Designing a nanobody against CcmA

The target is cell shape determination protein CcmA from Bacteria division WOR-3: MNKDDKIDSVIGKSTTIHGDVKVNGSIKVDGKVEGNVTSKESALIGKESTVKGNISCRSAVVGGKVQGNINAQDVIEFQSGAEMYGDVVCKGLIVEKGVFFEGNCRMSQETKESNK

The starting nanobody, numbered sequentially along its chain, is: EVQLQASGGGLVQAGGSLRLSCAASGSISSDYSLAWYRQSPGKERELVAKSVLGFVIQADSVKGRFTISNDAAKNTVDLQMNSLKPEDTAVYYCNARNLKRLRNSGDGDGVWGQGTQVTVSS

In silico complex, binder last:
Amino acid sequence: MNKDDKIDSVIGKSTTIHGDVKVNGSIKVDGKVEGNVTSKESALIGKESTVKGNISCRSAVVGGKVQGNINAQDVIEFQSGAEMYGDVVCKGLIVEKGVFFEGNCRMSQETKESNK
Amino acid sequence: EVQLQASGGGLVQAGGSLRLSCAASGSISSDYSLAWYRQSPGKERELVAKSVLGFVIQADSVKGRFTISNDAAKNTVDLQMNSLKPEDTAVYYCNARNLKRLRNSGDGDGVWGQGTQVTVSS
């Protein structure tokens, strides 16, 4: 089984973390994180979860509340009910109906080595 | 282009089980978002369950009762429905979207299968 395709960590609904979280695989956040979340793969921010800090990942699915910036290498999907306060960087963006978004989005092309 | 065909619907009594299957004409990879939706008469289509980026997302009304799965060898997306209730009566639709081709496709919805009717009697 490819480790890049499975969830390595789950932060449960009753858990609050004060501090940064680094995961080599994918992470599912159902609780609260006050700090930065870094995943080398995918991050799911569940419907009842809150992240106050920045998220760095390959791709993300956001159903909950994020107060901070998201830097994704590939795709971000915001699901109905999600609240985003901050800026996002990604290659592709999916936004369902009923998403609150306050901030900027930049969809970058990654294939160039030169700046800008 | 992937094409989808849903099957497995039917009439079942409350408390019973059904398994819906959605066959794809092309290879389904981890780059696909795969979902089941349903629509009751007079209501808008609603998400039932979705498999995306290795995560499973379910509607609250079906949590603990429905399970979405995919079989790469059979090229299907299945929905196992247990403990069925009359309010689950609806036409069920499967959907697939290639997450790596959003820039090139220009569409937002991806590909939909034909619906399959599920009727749950009390």
């Amino acid at each position: 089984m490819n480790k890049d395709d499975k969830i390595d960590s789950v932060i449960g609904k009753s858990t609050t973390i004060h501090g940064d979280v680094k995961v080599n695989g994918s992470i599912k956040v159902d609780g609260k994180v006050e700090g930065n979340v870094t995943s080398k793969e995918s991050a799911l921010i569940g419907k009842e979860s809150t992240v106050k800090g920045n998220i760095s990942c390959r791709s993300a699915v956001v159903g909950g509340k994020v107060q901070g910036n998201i830097n994704a290498q590939d795709v971000i999907e915001f699901q109905s009910g999600a609240e985003m306060y901050g800026d996002v960087v990604c290659k592709g963006l999916i936004v369902e109906k009923g998403v609150f978004f306050e901030g900027n989005c930049r969809m970058s092309q990654e294939t160039k080595e030169s700046n800008k | 282009e992937v094409q989808l065909q849903a099957s497995g619907g039917g009439l079942v009594q409350a408390g019973g089980s059904l398994r819906l299957s959605c066959a794809a004409s092309g290879s389904i990879s981890s780059d696909y978002s795969l979902a089941w939706y349903r629509q009751s008469p007079g209501k808008e289509r609603e998400l039932v369950a979705k498999s995306v980026l290795g995560f499973v997302i379910q509607a609250d009304s079906v949590k603990g009762r429905f399970t979405i799965s995919n079989d790469a060898a059979k090229n299907t997306v299945d929905l196992q429905m247990n403990s069925l209730k009359p309010e689950d009566t609806a036409v069920y639709y499967c959907n697939a979207r290639n997450l790596k081709r959003l820039r090139n496709s220009g569409d937002g919805d991806g590909v939909w299968g034909q619906g399959t009717q599920v009727t749950v009697s009390s």

Every structure and every effect on binding here is computed rather than measured, and reflects how a prediction model judges the interface.

We begin with Phe55→Leu/Ile57→Met in the binder's CDR2 loop, a pair predicted to be severely damaging. In the parent, our best design so far, Phe55 nestles among the target's Ile7, Ile27, Lys28, Ser42, Ala43 and Leu44, while Ile57 meets the target's Gln79. The variant cannot be placed reliably. Leucine may fill that largely hydrophobic patch less well, but we cannot apportion the blame.

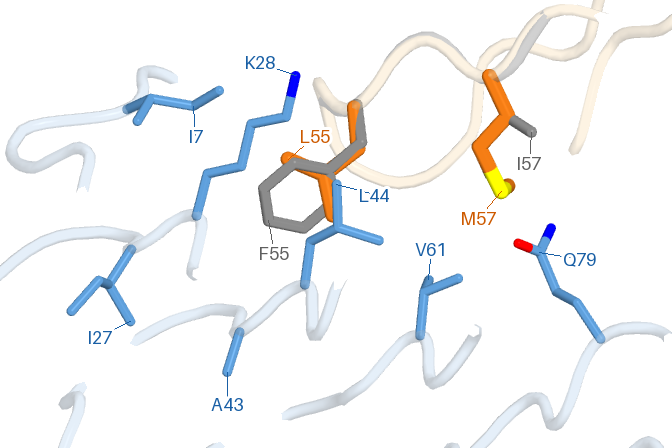
Phe55→Leu/Ile57→Met overlaid on the parent's pose near target Ile7, Leu44 and Gln79, with old side chains gray, new ones orange and target residues blue. Throughout, dashed lines are the polar contacts of just the one model drawn; the description keeps to bonds found in a majority of the models.

Next, Arg97→Leu/Arg101→Ser/Gly110→Ala in CDR3 is predicted to destabilize the complex. Of the original residues, only Arg97 has a steady partner, the target's Ile94. That makes it the natural suspect, although the variant gives us no dependable structure to inspect.

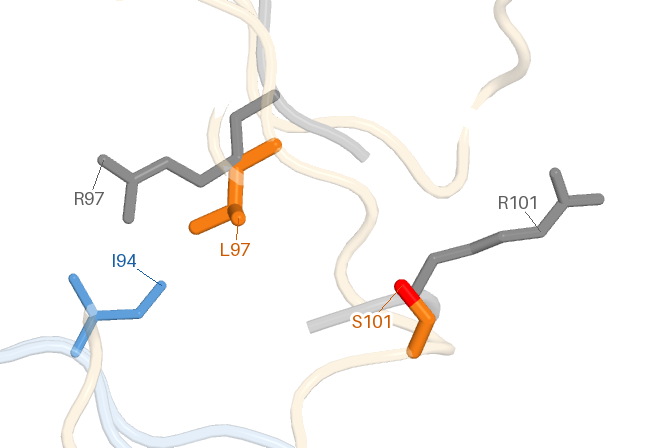
Arg97→Leu/Arg101→Ser, shown with target Ile94.

With Leu53→Phe/Lys100→Asn, the prediction is strongly damaging. The parent's Leu53 rests against target Ser59, and its Lys100 forms a salt bridge with target Asp74. Neutral asparagine cannot keep that charge pairing, but with the binding mode now uncertain, either change could be responsible.

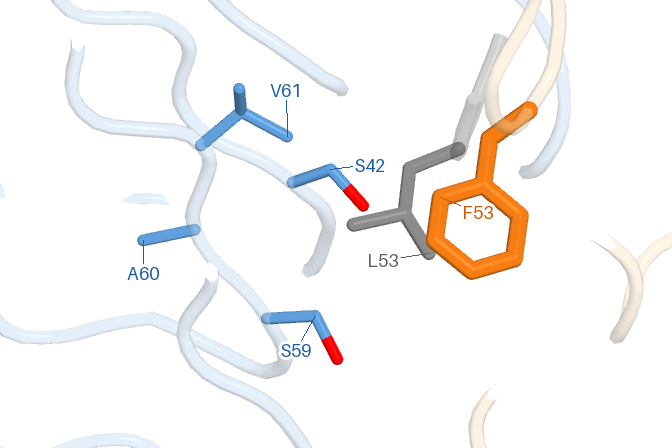
Leu53→Phe overlaid on the parent's pose, beside target Ser42, Ser59 and Val61.

Phe55→Ser/Arg97→Ile is predicted to destabilize the complex greatly. This step removes both the ring lying on the target's Ile7 and Leu44 and the long side chain lying on its Ile94, and no convincing arrangement emerges. Small, polar serine seems a poor substitute for the ring, though its effect is not isolated.

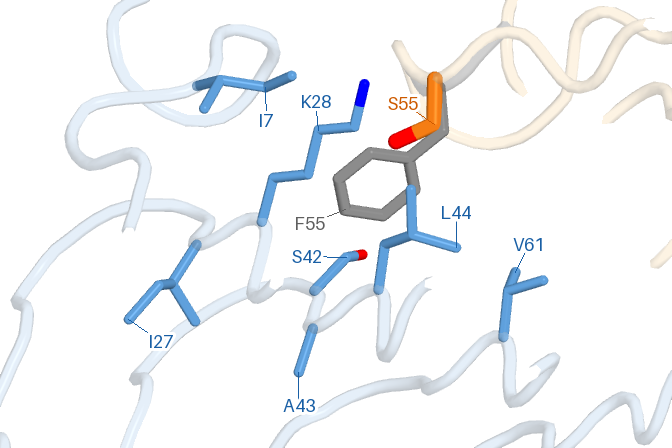
Phe55→Ser overlaid on the parent's pose, among target Ile7, Ile27 and Leu44.

Now take Leu102→Phe/Arg103→Lys, which is predicted to be tolerated, with no real gain or loss. Binder residue 102 trades the target's Val75 and Ile94 for Gly92, and the binder's Lys100 gains packing against target Asp74. Arg103 only grazes target Gln109, and lysine finds no lasting partner. The exchanges appear to balance, and the parent stays.

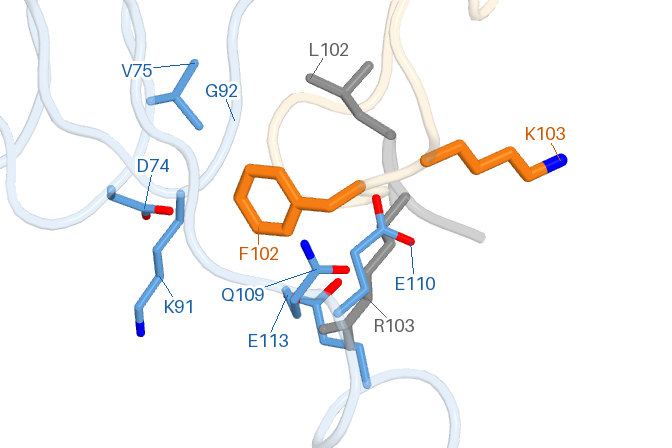
Leu102→Phe/Arg103→Lys, with target Asp74, Val75, Gly92 and Gln109.

On its own, Phe55→Asn is predicted to be damaging. A short polar amide replaces the ring that covers the target's patch around Ile7, Ile27 and Leu44, and the nanobody no longer has a well-defined position. We can infer that this patch favors a large, nonpolar partner.

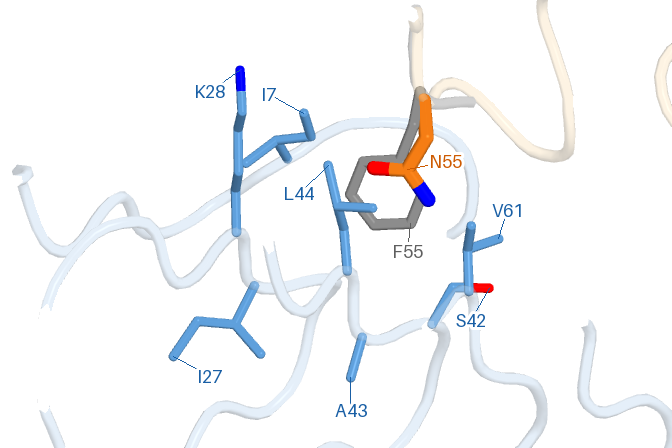
Phe55→Asn overlaid on the parent's pose, near target Ile7, Ile27 and Leu44.

For Arg97→Asn/Leu102→Phe, we get a predicted destabilization. Both original residues lean on target Ile94, and the variant's contacts are too uncertain to read. Since Phe102 was tolerated in another pairing, suspicion falls on Asn97, or on disturbing both partners of Ile94 together.

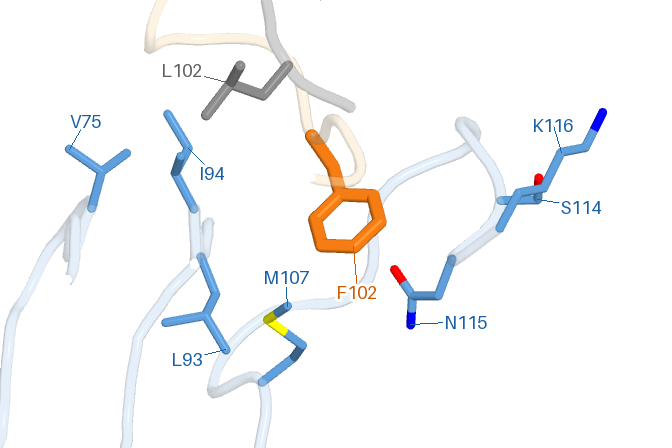
Leu102→Phe, with target Val75, Leu93 and Ile94.

Arg97→Leu by itself is predicted to be damaging. Arginine lies against target Ile94, which sounds like a good neighbor for leucine, yet the variant does not dock with any confidence. In this parent, arginine's reach or charge may matter more than added hydrophobicity.

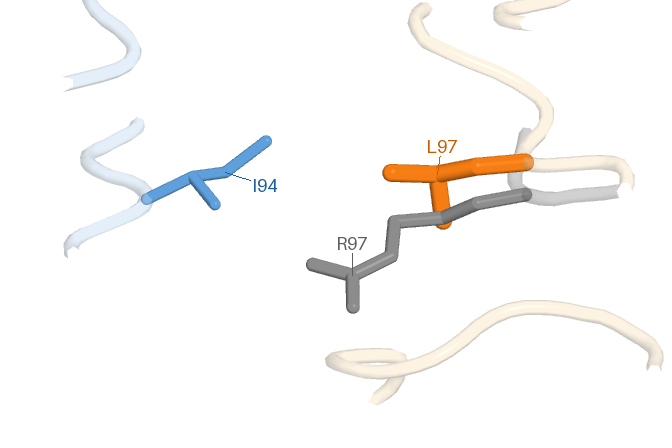
Arg97→Leu beside target Ile94.

The single change Lys100→Asn is predicted to destabilize the complex severely. It removes the charge that pairs with target Asp74 and leaves no trustworthy binding mode. The starting design seems to depend on this lysine, and its loss could suffice to explain the earlier result with Leu53→Phe/Lys100→Asn.

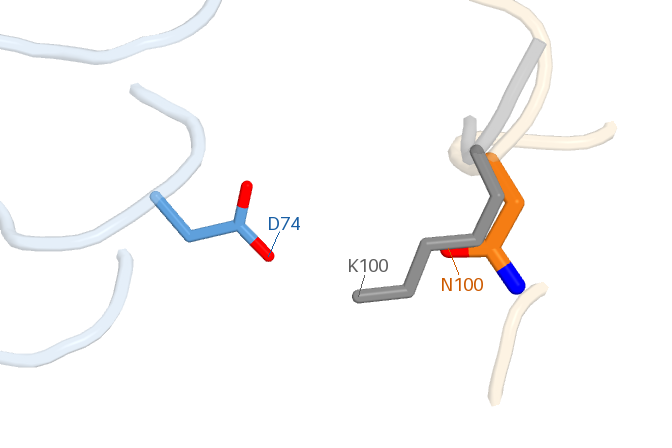
Lys100→Asn beside target Asp74.

Leu102→Val is predicted to be advantageous, and the variant becomes the parent. The shorter, branched side chain keeps target Ile94 and exchanges Val75 for Gly92. Elsewhere, the binder's Arg97 gains a salt bridge to target Glu96, while its Lys100 loses the one to Asp74. Valine may let CDR3 settle differently, in a way that makes the old bridge dispensable.

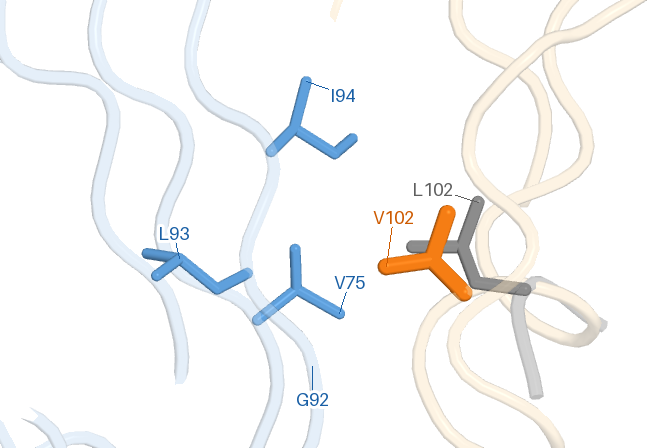
Leu102→Val, with target Val75, Gly92 and Ile94.

On that background, Asn104→Tyr is predicted to stabilize the complex, and we carry it forward. Asparagine has no consistent partner, whereas tyrosine lies against target Leu93. Backbone-to-backbone hydrogen bonds also appear, from the binder's Arg103 to Leu93 and from its Ser105 to target Leu93 and Val95. The ring plausibly anchors the loop so that it can pair with this target strand, much as neighboring strands do in a sheet.

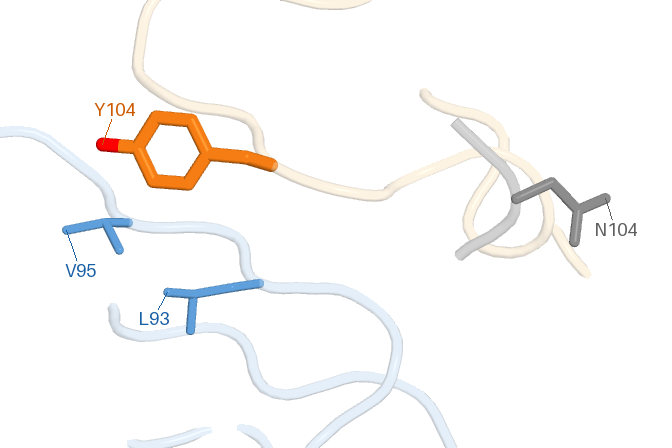
Asn104→Tyr near target Leu93 and Val95, with the old binder overlaid on the new pose.

Back in CDR2, Val52→Pro is predicted to be highly damaging. Proline still touches target Val61, as valine does. The binder's Leu53 now reaches Val61 too, and its Lys50 gains a hydrogen bond to target Gln79, but its Phe55 loses target Ile27. Proline restricts the backbone and lacks an amide hydrogen, so it may distort the loop at a cost the added contacts cannot repay.

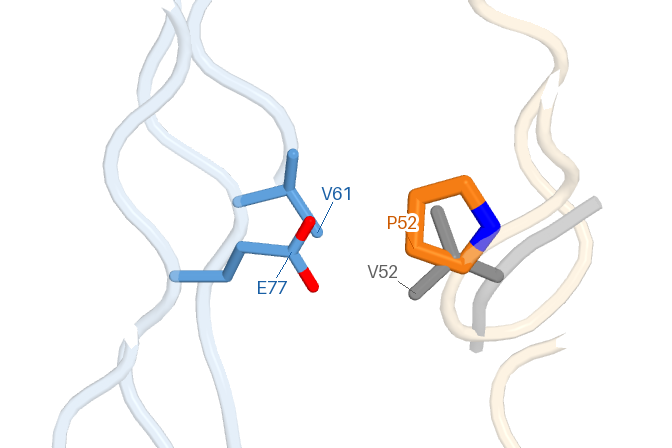
Val52→Pro, with target Val61 and Glu77.

The prediction for Gly54→Val/Gly106→Thr is advantageous, so both changes join the parent. Where glycine only brushes target Ile7, Val54 sits against Asp5 and Ile7, and the binder's Leu53 picks up target Ser42. Residue 106 stays at the margin, skimming target Val95 and no longer Glu96. The contacts point to valine filling unused space, although this step does not separate the two changes.

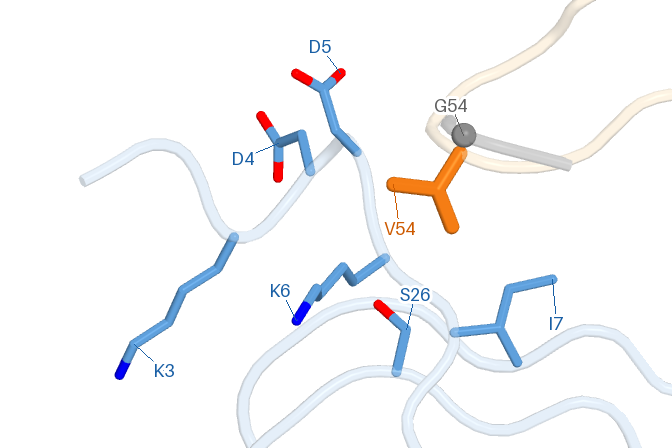
Gly54→Val, with target Asp5, Lys6 and Ile7.

Phe55→Glu/Leu99→Arg is predicted to destabilize the complex sharply. Glu55 forms a salt bridge with target Lys28 and retains Leu44, but gives up Ile7, Ile27, Ser42 and Ala43. Arg99, replacing a leucine that hardly reaches the target, meets its Val75 and pairs with its Glu77. The binder's Leu53 also shifts from target Ser42 and Ser59 to Val61. The likely lesson is that the new charge pairs cannot make up for the lost packing.

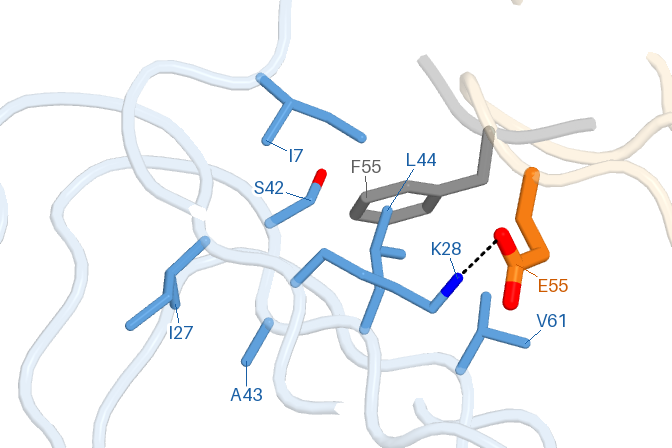
Phe55→Glu among target Ile7, Lys28 and Leu44.

Then comes Val54→Pro, predicted to be damaging. Proline keeps the target's Asp5 and Ile7 and adds Lys6, but the neighboring binder residue, Leu53, comes away from target Ser42 and Ser59. As at position 52, proline's cost may lie in how it positions its neighbors. Valine stays.

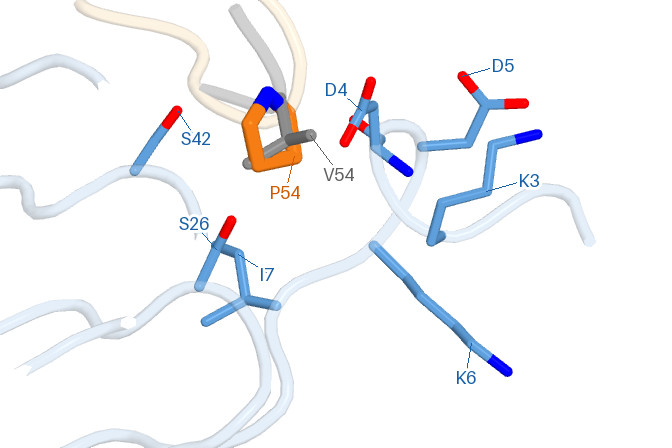
Val54→Pro, with target Asp5, Lys6, Ile7 and Ser42.

Together, Leu53→Phe/Arg97→Leu/Ser105→Ala are predicted to stabilize the complex, and all are kept. Phe53 holds on to target Ser42 and Ser59 and extends to Met1, Val61 and Val75. Leu97 and Ala105 both preserve contact with target Ile94, and alanine retains the backbone hydrogen bonds, which need no serine hydroxyl. The binder's Val102 moves from target Gly92 to Val75, while its Asp107 sheds a close like-charge approach to target Glu96 and its packing against target Lys97.

The broader reach of Phe53 is an attractive explanation, but no change can take sole credit. Notice that Arg97→Leu alone was predicted to damage the starting design. Perhaps the strand pairing has made arginine less necessary, or perhaps the accompanying changes outweigh its loss.

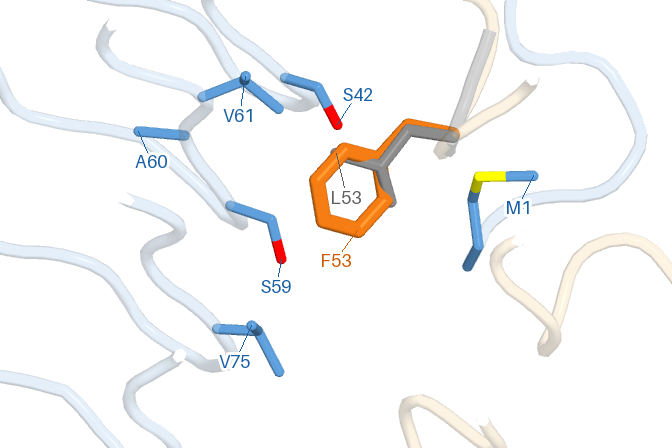
Leu53→Phe among target Met1, Ser42, Ser59, Val61 and Val75.

That gives us the best design overall, Leu53→Phe/Gly54→Val/Arg97→Leu/Leu102→Val/Asn104→Tyr/Ser105→Ala/Gly106→Thr, predicted to form a far more stable complex than the start, with a confidently modelled interface. Its sequence is: EVQLQASGGGLVQAGGSLRLSCAASGSISSDYSLAWYRQSPGKERELVAKSVFVFVIQADSVKGRFTISNDAAKNTVDLQMNSLKPEDTAVYYCNALNLKRVRYATDGDGVWGQGTQVTVSS

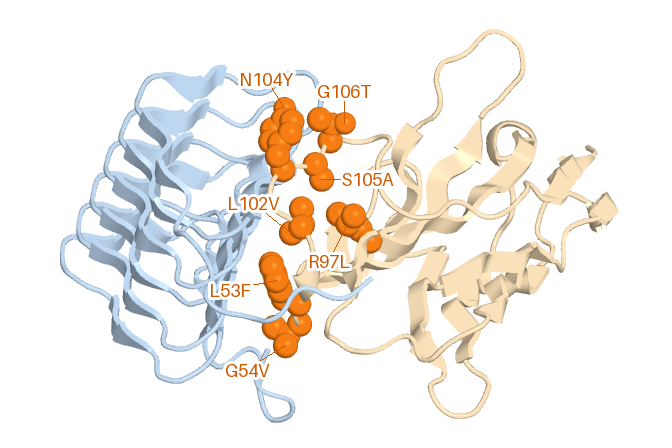
The whole final complex, with the target pale blue, the binder pale orange and side chains that differ from the start as orange spheres.

So what does CcmA want from a binder? In CDR2, the predictions favor a hydrophobic run: Val52 against target Val61, Phe53 spreading over Ser59, Val61 and Val75, Val54 against Asp5 and Ile7, and especially Phe55 on the patch around Ile7, Ile27 and Leu44. Beside these, the binder's Lys50 pairs with target Glu77 and Glu96, although no step tests it.

In CDR3, they favor a compact valine at 102, an aromatic tyrosine at 104 against target Leu93 and Val95, and a backbone at 103 and 105 that can hydrogen-bond to that same strand, with binder residues 97 and 105 covering target Ile94.

They disfavor proline at binder positions 52 and 54, and polar or charged replacements for Phe55, even when a salt bridge is on offer. They also disfavor removing the binder's Arg97 or Lys100 from the starting loop, though the roles of both shift as the design changes. Above all, the predictions favor preserving the nonpolar packing and the backbone pairing along the target's strand.